# Reading a Charged Helical Surface: Antibody Mutations Against a Monooxygenase

The target is an antibiotic biosynthesis monooxygenase from a Solirubrobacterales bacterium, and the sequence shown may be one domain of it. The site poses a mixed chemical problem. Its helices present acids (Glu23, Glu27, Glu71, Glu72), a base (Arg34) and a greasy stretch (Pro30, Ile31, Leu33), with Tyr40 on a nearby strand. A binder has to satisfy charge and bury oil within a few side chains of each other.

Target sequence: MAGGGVVHIPWYATLFRGERFEEAIQEIAPIALRYGATEYQVYRARDDQYKFLQMAQFDDKLDFERYWLGEEFVSWRSEYSSWYQVPVIYGFTDLITRGGLGREEHRSDGDQRAAVS

The binder is an antibody Fv, a heavy and a light variable domain, numbered sequentially along each chain.

Starting design: VH: DVQLQESGPSLVKPSQTLSLTCSVTGDSISGKEWSWIRKFPGNRLEYMGYVDSKGETYYNPSLKSRISITRDTSKNQYYLDLNSVTTEDTATYYCANGTLRYWGQGTLVTVSA VL: DIVLTQSPATLSVTPGNSVSLSCRASQSVDKLLHWYQQKSHESPRLLIKAASLRNSGIPSRFSGSGSGTDFTLSINSVETEDFGMYFCQQSLQYPFTFGGGTKLEIK

Predicted structure:
């Protein structure tokens, strides 16, 4: 399965749970790395503070399915089920192109993602 | 509320097998992951292994030929067997869930002639 | 295995003062670094998960920070019930590993 994949998981927080959801998603998002993700990101929309986008880079869709259907994520979704709206419908896509310019601001030389990507 | 409790002998002779039971209440062990950890004298903690939701196991390479973790879903228990023990296996043994959020009380096992 | 190095090994503090405990990983663990407290004759108690998220029921005087290889547990205004051992633990890869611990004791 050549083509590395990117999963995108749109979340929508329930009324008054935006900040709580932002905190809760930070518990589960990094765990993707143990299931084989090479990177992850979570974004909160500027124009709708209830809208979040979780992204993770998986070379193998089966690894994402193990993460999503695994005990950790299932337990997390159950624990926080009142903080986000359902259904949660993820998409799995192929990376077509990527680009960038160097940035002055360094994160940390130990940033986990840079070492794997 | 998930609760875990270790049981088994507190004294084991060298070369024997250390056998411990973890009894789980407040949740079913089926479909979830369960771990064993030990703490040596001097406060060093070692992750020993787990049994996963499908009954498959992971063992720390430091123990791999000596350790066995099994479960009995009908009794809601899982087990640790550590073969061929030496005095260096003297430790407090803990059972815990897969994420190490819930821990048993711990049981001290002394390996002595 | 990922080695976690905690410092200092022992921290003597007068109640009411604040302290910081260090944990350094031999390679990046991203945010998958957790902090536990263990008092005498008790099992470990999860304080901070994912580097900075307090576990339910943990007082706000406990906070965590860091990502990658360098992590800090801070305790503002130490109380007498806070004395005991503190361990960090990584969950990026198996086997999960623990730091050697920091003993927090009364000065």
């Amino acid at each position: 399965m050549a083509g590395g994949g990117v999963v995108h998981i749109p979340w929508y927080a329930t009324l008054f749970r935006g900040e709580r959801f932002e905190e809760a998603i930070q518990e589960i998002a990094p765990i993707a790395l143990r299931y084989g993700a090479t990177e992850y990101q979570v974004y909160r929309a500027r124009d709708d503070q209830y809208k979040f986008l979780q992204m993770a880079q998986f070379d193998d869709k089966l690894d994402f399915e193990r993460y999503w259907l695994g005990e950790e994520f299932v337990s997390w979704r159950s624990e926080y089920s009142s903080w986000y709206q359902v259904p949660v419908i993820y998409g799995f896509t192929d990376l077509i192109t990527r680009g960038g310019l160097g940035r002055e601001e360094h994160r940390s030389d130990g940033d986990q993602r840079a070492a794997v990507s | 509320d998930v609760q875990l409790q270790e049981s088994g002998p507190s004294l084991v002779k060298p070369s024997q097998t250390l056998s411990l039971t973890c009894s789980v209440t407040g949740d079913s062990i089926s479909g979830k992951e369960w771990s064993w950890i030990r703490k040596f004298p001097g406060n060093r903690l070692e992750y020993m292994g787990y049994v996963d939701s499908k009954g498959e196991t992971y063992y720390n390479p430091s123990l791999k030929s000596r350790i066995s973790i099994t479960r009995d879903t009908s009794k809601n228990q899982y087990y640790l067997d550590l073969n061929s023990v030496t005095t260096e296996d003297t430790a407090t043994y803990y059972c815990a869930n897969g994420t190490l959020r819930y821990w048993g009380q711990g049981t001290l096992v002394t390996v002595s002639a | 295995d990922i080695v976690l190095t905690q410092s200092p090994a022992t921290l003597s503090v007068t109640p009411g003062n604040s302290v910081s405990l260090s944990c350094r990983a031999s390679q990046s663990v991203d945010k998958l670094l957790h902090w536990y407290q263990q008092k005498s004759h008790e099992s470990p108690r999860l304080l901070i998960k994912a580097a900075s998220l307090r576990n339910s029921g943990i007082p706000s005087r406990f906070s965590g920070s860091g990502s990658g290889t360098d992590f800090t547990l801070s305790i503002n205004s130490v109380e007498t019930e806070d004395f005991g051992m503190y361990f960090c633990q990584q969950s990026l890869q198996y086997p999960f590993t623990f730091g050697g611990g920091t003993k927090l004791e009364i000065k």

In the starting model, the heavy chain faces Glu71 and Glu72 through CDR-H1 and CDR-H3. The light chain covers Gln26 through Arg34, and reaches Tyr40, through its three CDRs and framework residue Lys49.

Both the structures and the outcomes are computed, not measured: each verdict comes from an interface score given by a structure prediction model, not from an assay. Whether any of these antibodies really binds is unknown. Each candidate is compared with the current lead, the best design so far, which at first is the starting design.

## Heavy G31K + light D30E + light L53Q

Q: This candidate adds a positive charge in CDR-H1, lengthens an acid in CDR-L1 and makes a CDR-L2 leucine polar. How does the trio compare with the starting design?

A: It strongly underperforms in silico, so the starting design stays the lead. Before the change, light Asp30 hydrogen-bonds to target Tyr40 and touches Leu33, light Leu53 rests on Gln26 and Glu27, and heavy Gly31 only grazes Glu71. The model finds no reliable placement for the mutant, so there are no new contacts to read. Three mutations moved at once, and none can be singled out for blame.

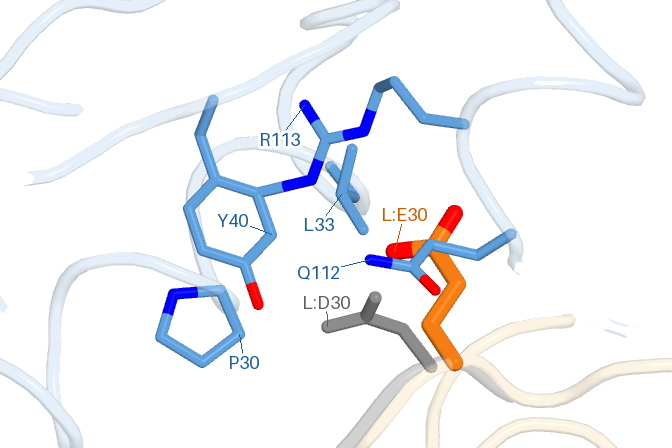
Light D30E modelled onto the earlier pose, with the old side chain gray, the new one orange and target residues Pro30, Leu33, Tyr40, Gln112 and Arg113 blue. The close-ups each come from a single predicted structure, whose polar contacts are dashed; the text counts only contacts that most of the models share.

## Heavy T99Y

Q: Heavy Thr99 sits in CDR-H3. What happens when this small side chain becomes a large aromatic one?

A: The mutation is predicted to be highly damaging, and the lead is unchanged. Thr99 rests against target Glu72; with tyrosine, the model no longer commits to a binding pose. One possible reason is size: a bulky ring may not fit where threonine did while the surrounding residues stay as they are.

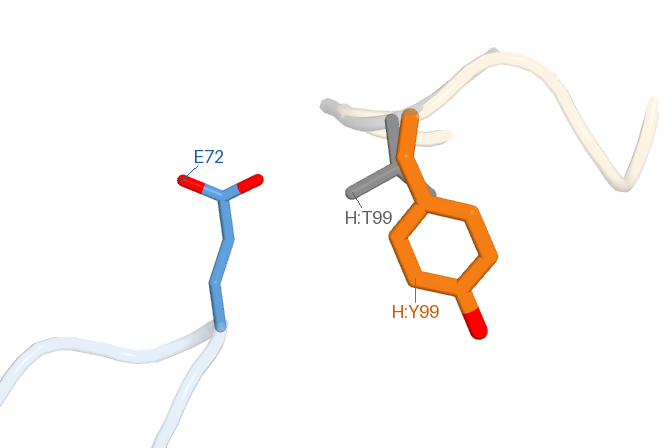
Heavy T99Y modelled onto the earlier pose, beside target Glu72.

## Light F96H

Q: Light Phe96, in CDR-L3, becomes histidine, a smaller and more polar ring. Is the exchange favorable?

A: Yes, it is predicted to improve binding, and light His96 is carried forward in a new lead. The contacts do not explain why. Phe96 packs against target Arg34, whereas His96 makes only slight contact with it. The gain is in the prediction, but its source is not visible at this position.

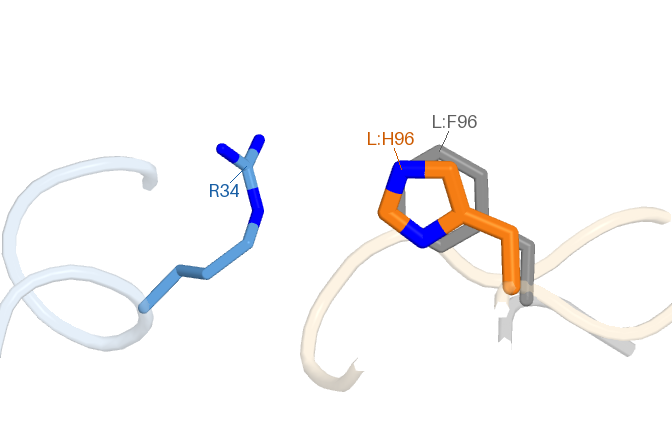
Light F96H beside target Arg34.

## Heavy E33K

Q: Heavy Glu33 in CDR-H1 becomes lysine, reversing its charge. What does this do to the current lead?

A: The modelled interface deteriorates sharply, and the lead stays put. On paper the swap looks sensible, because Glu33 places an acid near the target's acidic Glu71. Lys33 does lie against Glu71, and the backbone hydrogen bond to that residue survives. But the lysine also comes near the target's positive Arg34, while heavy Lys32 loses Glu71 and light Lys31 loses Pro30. Repulsion from Arg34 may be part of the cost.

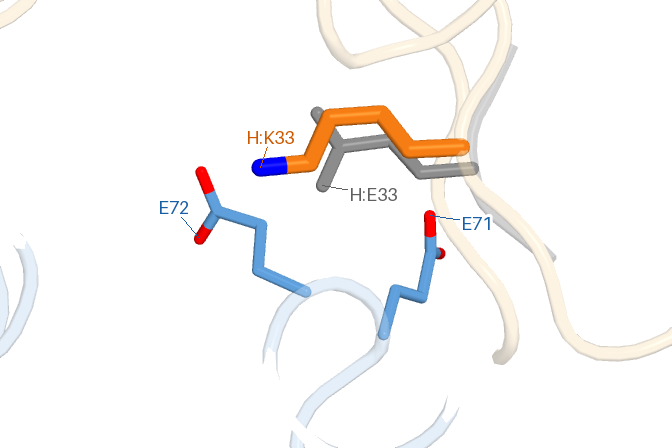
Heavy E33K beside target Glu71 and Glu72.

## Light K49N + light Y94W

Q: Light Lys49, a framework residue, loses its charge to asparagine, while Tyr94 in CDR-L3 becomes the larger tryptophan. How does the pair fare?

A: It is predicted to destabilize the complex severely, and the lead is kept. Lys49 forms a salt bridge with target Glu27, and Tyr94 packs on Arg34. Asparagine is neutral and cannot replace that salt bridge, which may contribute to the loss. Since the mutant has no dependable pose, the two mutations cannot be separated.

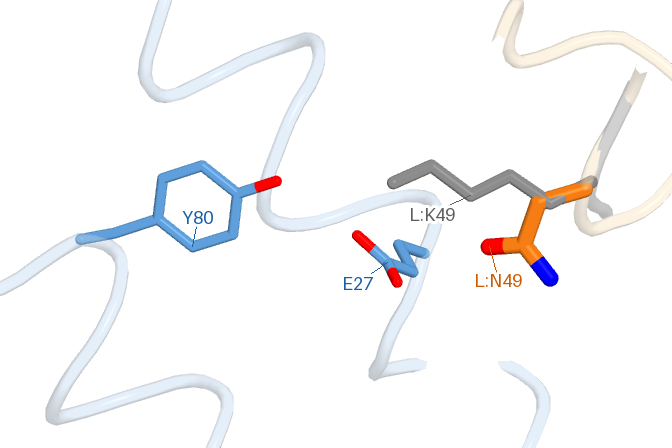
Light K49N modelled onto the earlier pose, beside target Glu27 and Tyr80.

## Light D30E

Q: Here light D30E stands alone. Aspartate and glutamate carry the same charge and differ by one methylene group. Does that matter in CDR-L1?

A: According to the prediction it matters a great deal: the candidate falls far below the lead, which does not change. Asp30 touches target Leu33 and Tyr40 and hydrogen-bonds to Tyr40, and the model offers no trustworthy pose for the longer acid. As the charge is the same, length is the likely problem.

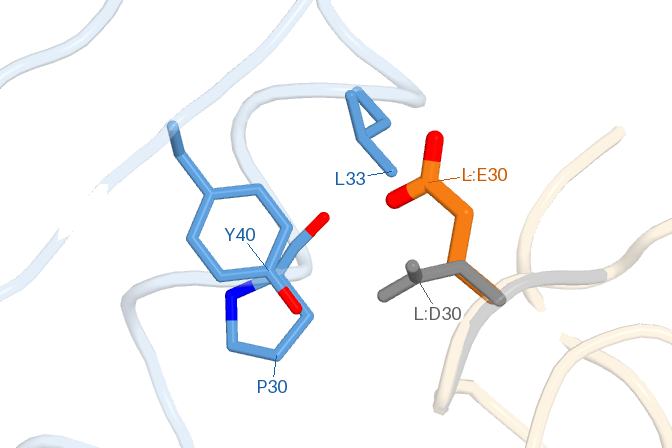
Light D30E modelled onto the earlier pose, beside target Pro30, Leu33 and Tyr40.

## Light L92F

Q: Light Leu92 in CDR-L3 becomes phenylalanine, swapping one hydrophobic side chain for a bulkier, aromatic one. Is it tolerated?

A: It is not; binding is predicted to be badly impaired, and leucine remains in the lead. Leu92 packs against target Leu33, an oil-on-oil contact, but the phenylalanine version gives no clear pose. Both residues are hydrophobic, so shape or size is the more likely difficulty.

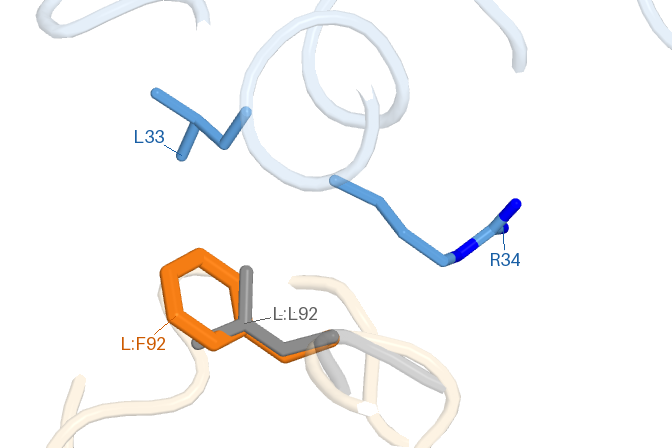
Light L92F modelled onto the earlier pose, beside target Leu33 and Arg34.

## Heavy E33R + light L32M

Q: Heavy Glu33 becomes arginine, again reversing the charge, and light Leu32 in CDR-L1 becomes the more flexible methionine. Does the pair help?

A: No, it underperforms in silico, and the lead holds. Arg33 gains salt bridges with target Glu71 and Glu72, yet it also sits near the like-charged Arg34. Met32 keeps leucine's contacts with Pro30 and Ile31. Meanwhile the pose shifts, and contacts by heavy Lys32, light Lys31 and light Leu53 drop away. New salt bridges evidently do not guarantee a better interface, though the pairing hides which mutation costs more.

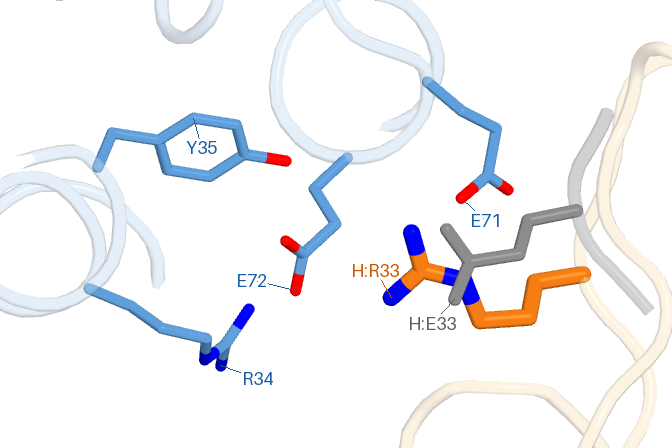
Heavy E33R beside target Arg34, Tyr35, Glu71 and Glu72.

## Heavy E33K + heavy T99Y + light S91D

Q: Heavy E33K and T99Y now appear together, joined by light S91D, which puts an acid in CDR-L3. How does this combination compare with the current lead?

A: It outperforms the lead in silico, and all three mutations are carried forward. Heavy Tyr99 packs on target Glu71 and Glu72, where Thr99 had no steady contact in the lead. Light Asp91 keeps serine's backbone hydrogen bond to Arg34 and adds a salt bridge. Lys33 keeps its backbone bond to Glu71 and is no longer listed near Arg34. Perhaps the new acid helps balance charge around Arg34, but the credit belongs to the trio, as heavy E33K and T99Y each failed alone.

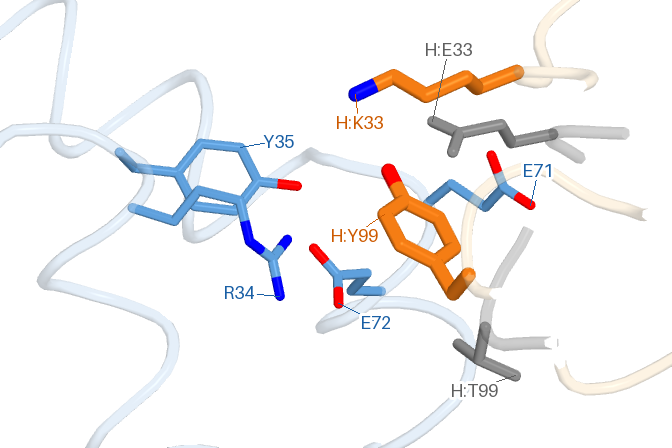
Heavy T99Y and E33K beside target Arg34, Tyr35, Glu71 and Glu72.

## Light D91Q + light L92E

Q: In CDR-L3, Asp91 becomes neutral glutamine and its neighbor Leu92 becomes charged glutamate. Can the acid move over one place?

A: The prediction says no, by a wide margin, and the lead keeps both original residues. Asp91 forms a salt bridge with target Arg34, and Leu92 packs on Leu33. Glutamine gives up the charge, while glutamate puts a charge where oil met oil. Either could hurt, but with no confident pose the shares remain unknown.

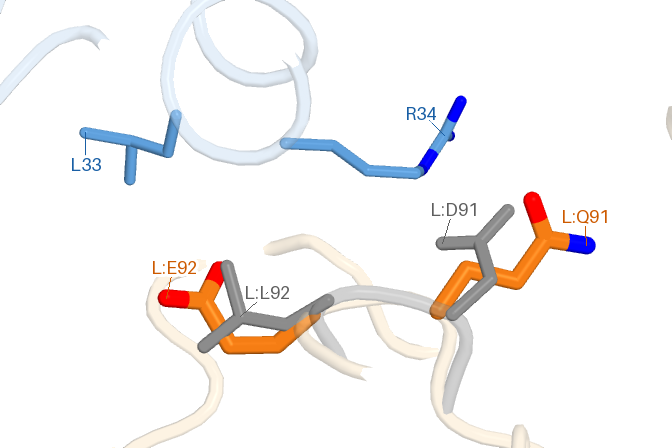
Light L92E and D91Q modelled onto the earlier pose, beside target Leu33 and Arg34.

## Light D91S

Q: Light Asp91 alone returns to serine, with heavy Lys33 and Tyr99 still in place. Is the acid needed?

A: It appears so: the reversion is predicted to impair binding, and Asp91 stays in the lead. Ser91 retains the backbone hydrogen bond to target Arg34 but loses the salt bridge. Light Tyr94 regains its packing on Arg34, while heavy Lys32 loses Glu71. Because this mutation stands alone, it ties a benefit to Asp91 in this setting, plausibly through its charge.

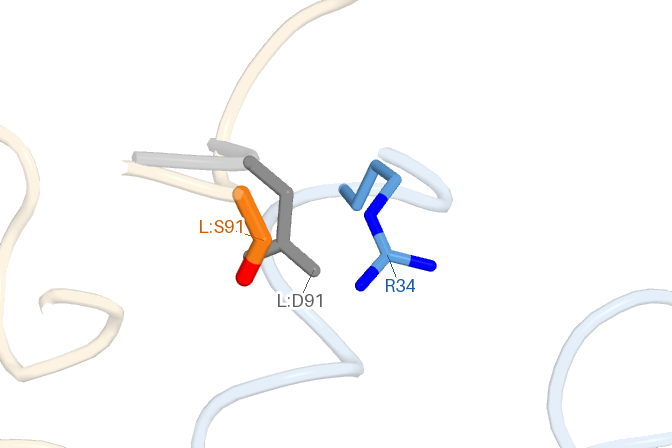
Light D91S beside target Arg34.

## Heavy K33W + heavy Y99P + light D91S

Q: Lysine gives way to a large aromatic in CDR-H1, tyrosine to a rigid proline in CDR-H3, and light Asp91 to serine. Where does this leave the interface?

A: Far worse off by prediction, and none of the three is kept. The antibody adopts a different pose. Heavy Trp33 hydrogen-bonds to target Ser75 and packs on Ser78 and Glu79, Pro99 scarcely meets Ser75, and light Ser91 now contacts Ser78. The contacts with Glu71, Glu72 and Arg34 that these positions made are gone. Losing two charged side chains may weaken the original placement, but the cause cannot be divided among the three.

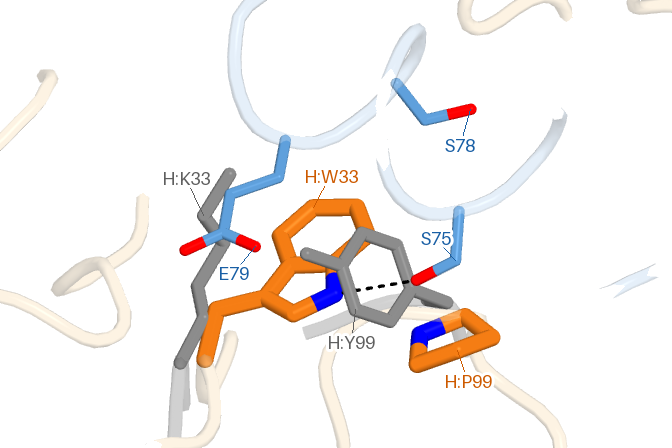
Heavy K33W and Y99P with the old binder laid onto the new pose, beside target Ser75, Ser78 and Glu79.

## Heavy Y99H + light L32Q + light D91H

Q: Two positions become histidine, and light Leu32 becomes polar glutamine. Does the interface accept them?

A: Not in the model, which predicts severe destabilization; the lead is unchanged. Tyr99 had packed on target Glu71 and Glu72, Leu32 on Pro30 and Ile31, and Asp91 had paired with Arg34. No settled pose replaces them. Glutamine is a poor match for a greasy patch, and histidine lacks aspartate's negative charge, but the individual effects stay entangled.

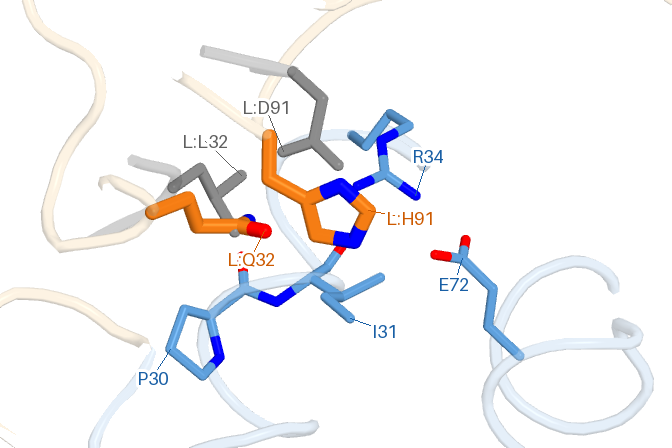
Light L32Q and D91H beside target Pro30, Ile31, Arg34 and Glu72.

## Heavy Y99F + light H96F

Q: Heavy Tyr99 loses its hydroxyl, and light His96 returns to phenylalanine. What is the combined effect?

A: The pair is predicted to be advantageous and becomes the new lead. Heavy Phe99 still packs on target Glu71 and Glu72 and now reaches Arg34 too. Light Phe96 also packs on Arg34, where His96 had no steady contact. More aromatic surface against Arg34 is a reasonable explanation, although the two mutations are not separated. Phe96 had scored below histidine in the starting setting, so its value seems to depend on its neighbors.

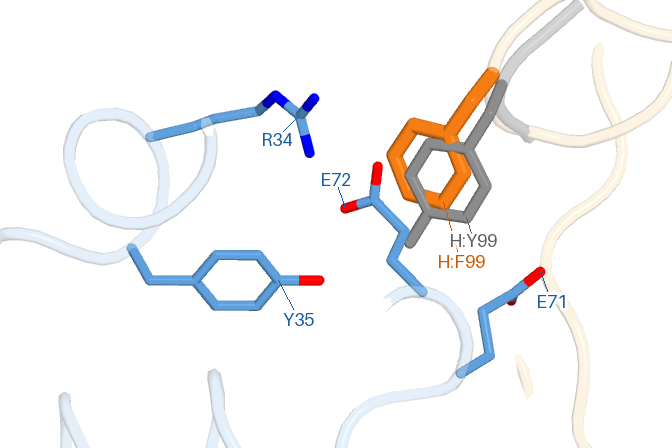
Heavy Y99F beside target Arg34, Tyr35, Glu71 and Glu72.

## Light F96D

Q: Light Phe96 becomes aspartate. Would a second acid near Arg34 serve better than an aromatic ring?

A: The modelled interface deteriorates, so phenylalanine stays. Asp96 makes no steady contact with the target, despite a charge opposite to that of Arg34. Heavy Phe99 also lets go of Arg34, and heavy Lys33 comes near that like-charged residue. Loss of aromatic packing is the simplest reading.

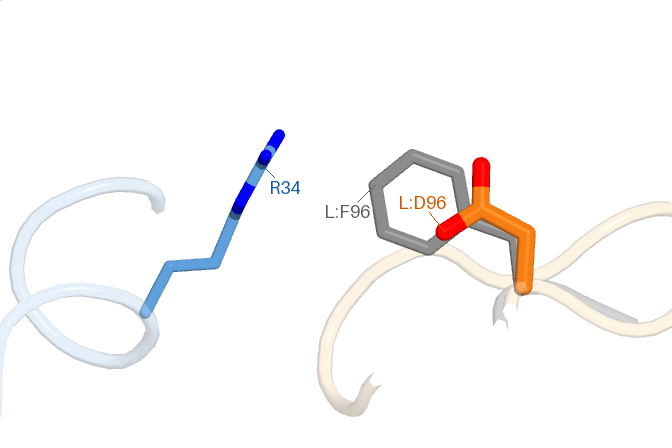
Light F96D beside target Arg34.

## Light D30Y + light F96I

Q: Light Asp30 becomes a bulky aromatic, and light Phe96 becomes isoleucine, hydrophobic but not aromatic. Does the lead withstand both?

A: It does not; the pair strongly underperforms in silico and is dropped. Tyr30 still packs on target Leu33 but loses both the packing and the hydrogen bond with Tyr40. Ile96 has no steady contact, and heavy Phe99 loses Arg34. The lost polar contact and the lost aromatic packing may both matter, in proportions this candidate cannot reveal.

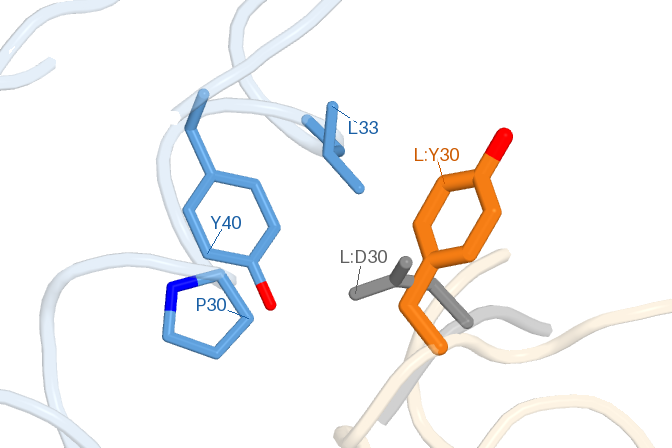
Light D30Y beside target Pro30, Leu33 and Tyr40.

## Heavy G31R + heavy K32E + heavy K33R

Q: Three neighbors in CDR-H1 change: glycine to arginine, lysine to glutamate, and lysine to arginine. How does the rearranged charge perform?

A: It is predicted to impair binding, and the lead keeps its original loop. Arg33 gains a salt bridge with target Glu71, and heavy Arg101 gains one with Glu27. Yet Lys32's packing on Glu71 shrinks to slight contact once it is glutamate, and heavy Phe99 loses Glu71. An acid facing an acid is a plausible liability, but the three mutations are not resolved.

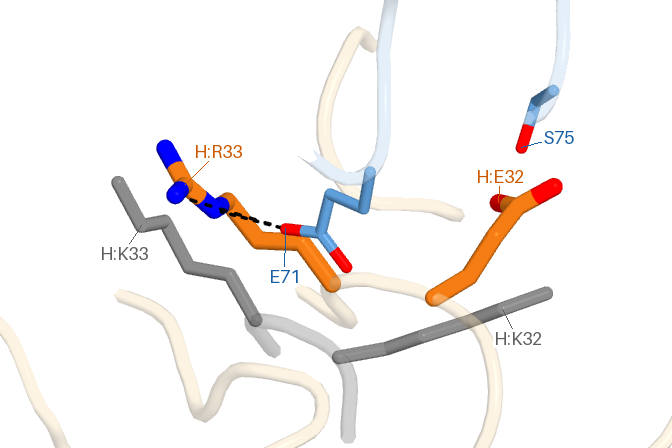
Heavy K33R and K32E beside target Glu71 and Ser75.

## The overall best design

The best design is the lead that combines heavy Lys33 and Phe99 with light Asp91 and Phe96. It is predicted to be far better than the start, from which it differs by heavy E33K, heavy T99F and light S91D.

Final design: VH: DVQLQESGPSLVKPSQTLSLTCSVTGDSISGKKWSWIRKFPGNRLEYMGYVDSKGETYYNPSLKSRISITRDTSKNQYYLDLNSVTTEDTATYYCANGFLRYWGQGTLVTVSA VL: DIVLTQSPATLSVTPGNSVSLSCRASQSVDKLLHWYQQKSHESPRLLIKAASLRNSGIPSRFSGSGSGTDFTLSINSVETEDFGMYFCQQDLQYPFTFGGGTKLEIK

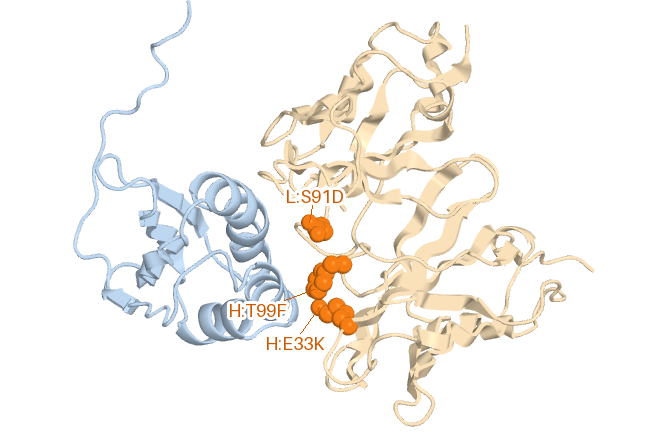
The whole final complex, with the target pale blue, the binder pale orange and the side chains that differ from the start shown as orange spheres.

## What this target wants from a binder

The predictions favor matching each patch of the target with its own chemistry. Around target Arg34, they favor an acid at light 91, the best-supported lesson because returning it to serine alone is worse. Phenylalanine at light 96 suits the final setting, where aspartate alone is worse, though histidine scored better in the starting one.

Against target Glu71 and Glu72, the final design uses lysine at heavy 32 and 33 and phenylalanine at heavy 99. The changes at 33 and 99 succeeded only in company: lysine at 33 and tyrosine at 99 each failed alone in earlier settings. Arginine at 33 formed salt bridges, yet both candidates carrying it lost, always alongside other mutations.

On the greasy stretch, leucine at light 92 fits target Leu33, and phenylalanine there is strongly disfavored. Leucine at light 32 covers Pro30 and Ile31. Nearby, light Asp30 bonds to Tyr40, and even one extra methylene is predicted to be costly. Light Lys49 pairs with Glu27, and light Leu53 packs beside it; changes at light 32, 49 and 53 were tried only in combinations, so the case for each is weaker.

The predictions advise against placing positive charge near Arg34, lengthening light Asp30 or enlarging light Leu92. They also caution against judging a mutation by one new salt bridge: the neighbors and the overall pose have to hold as well.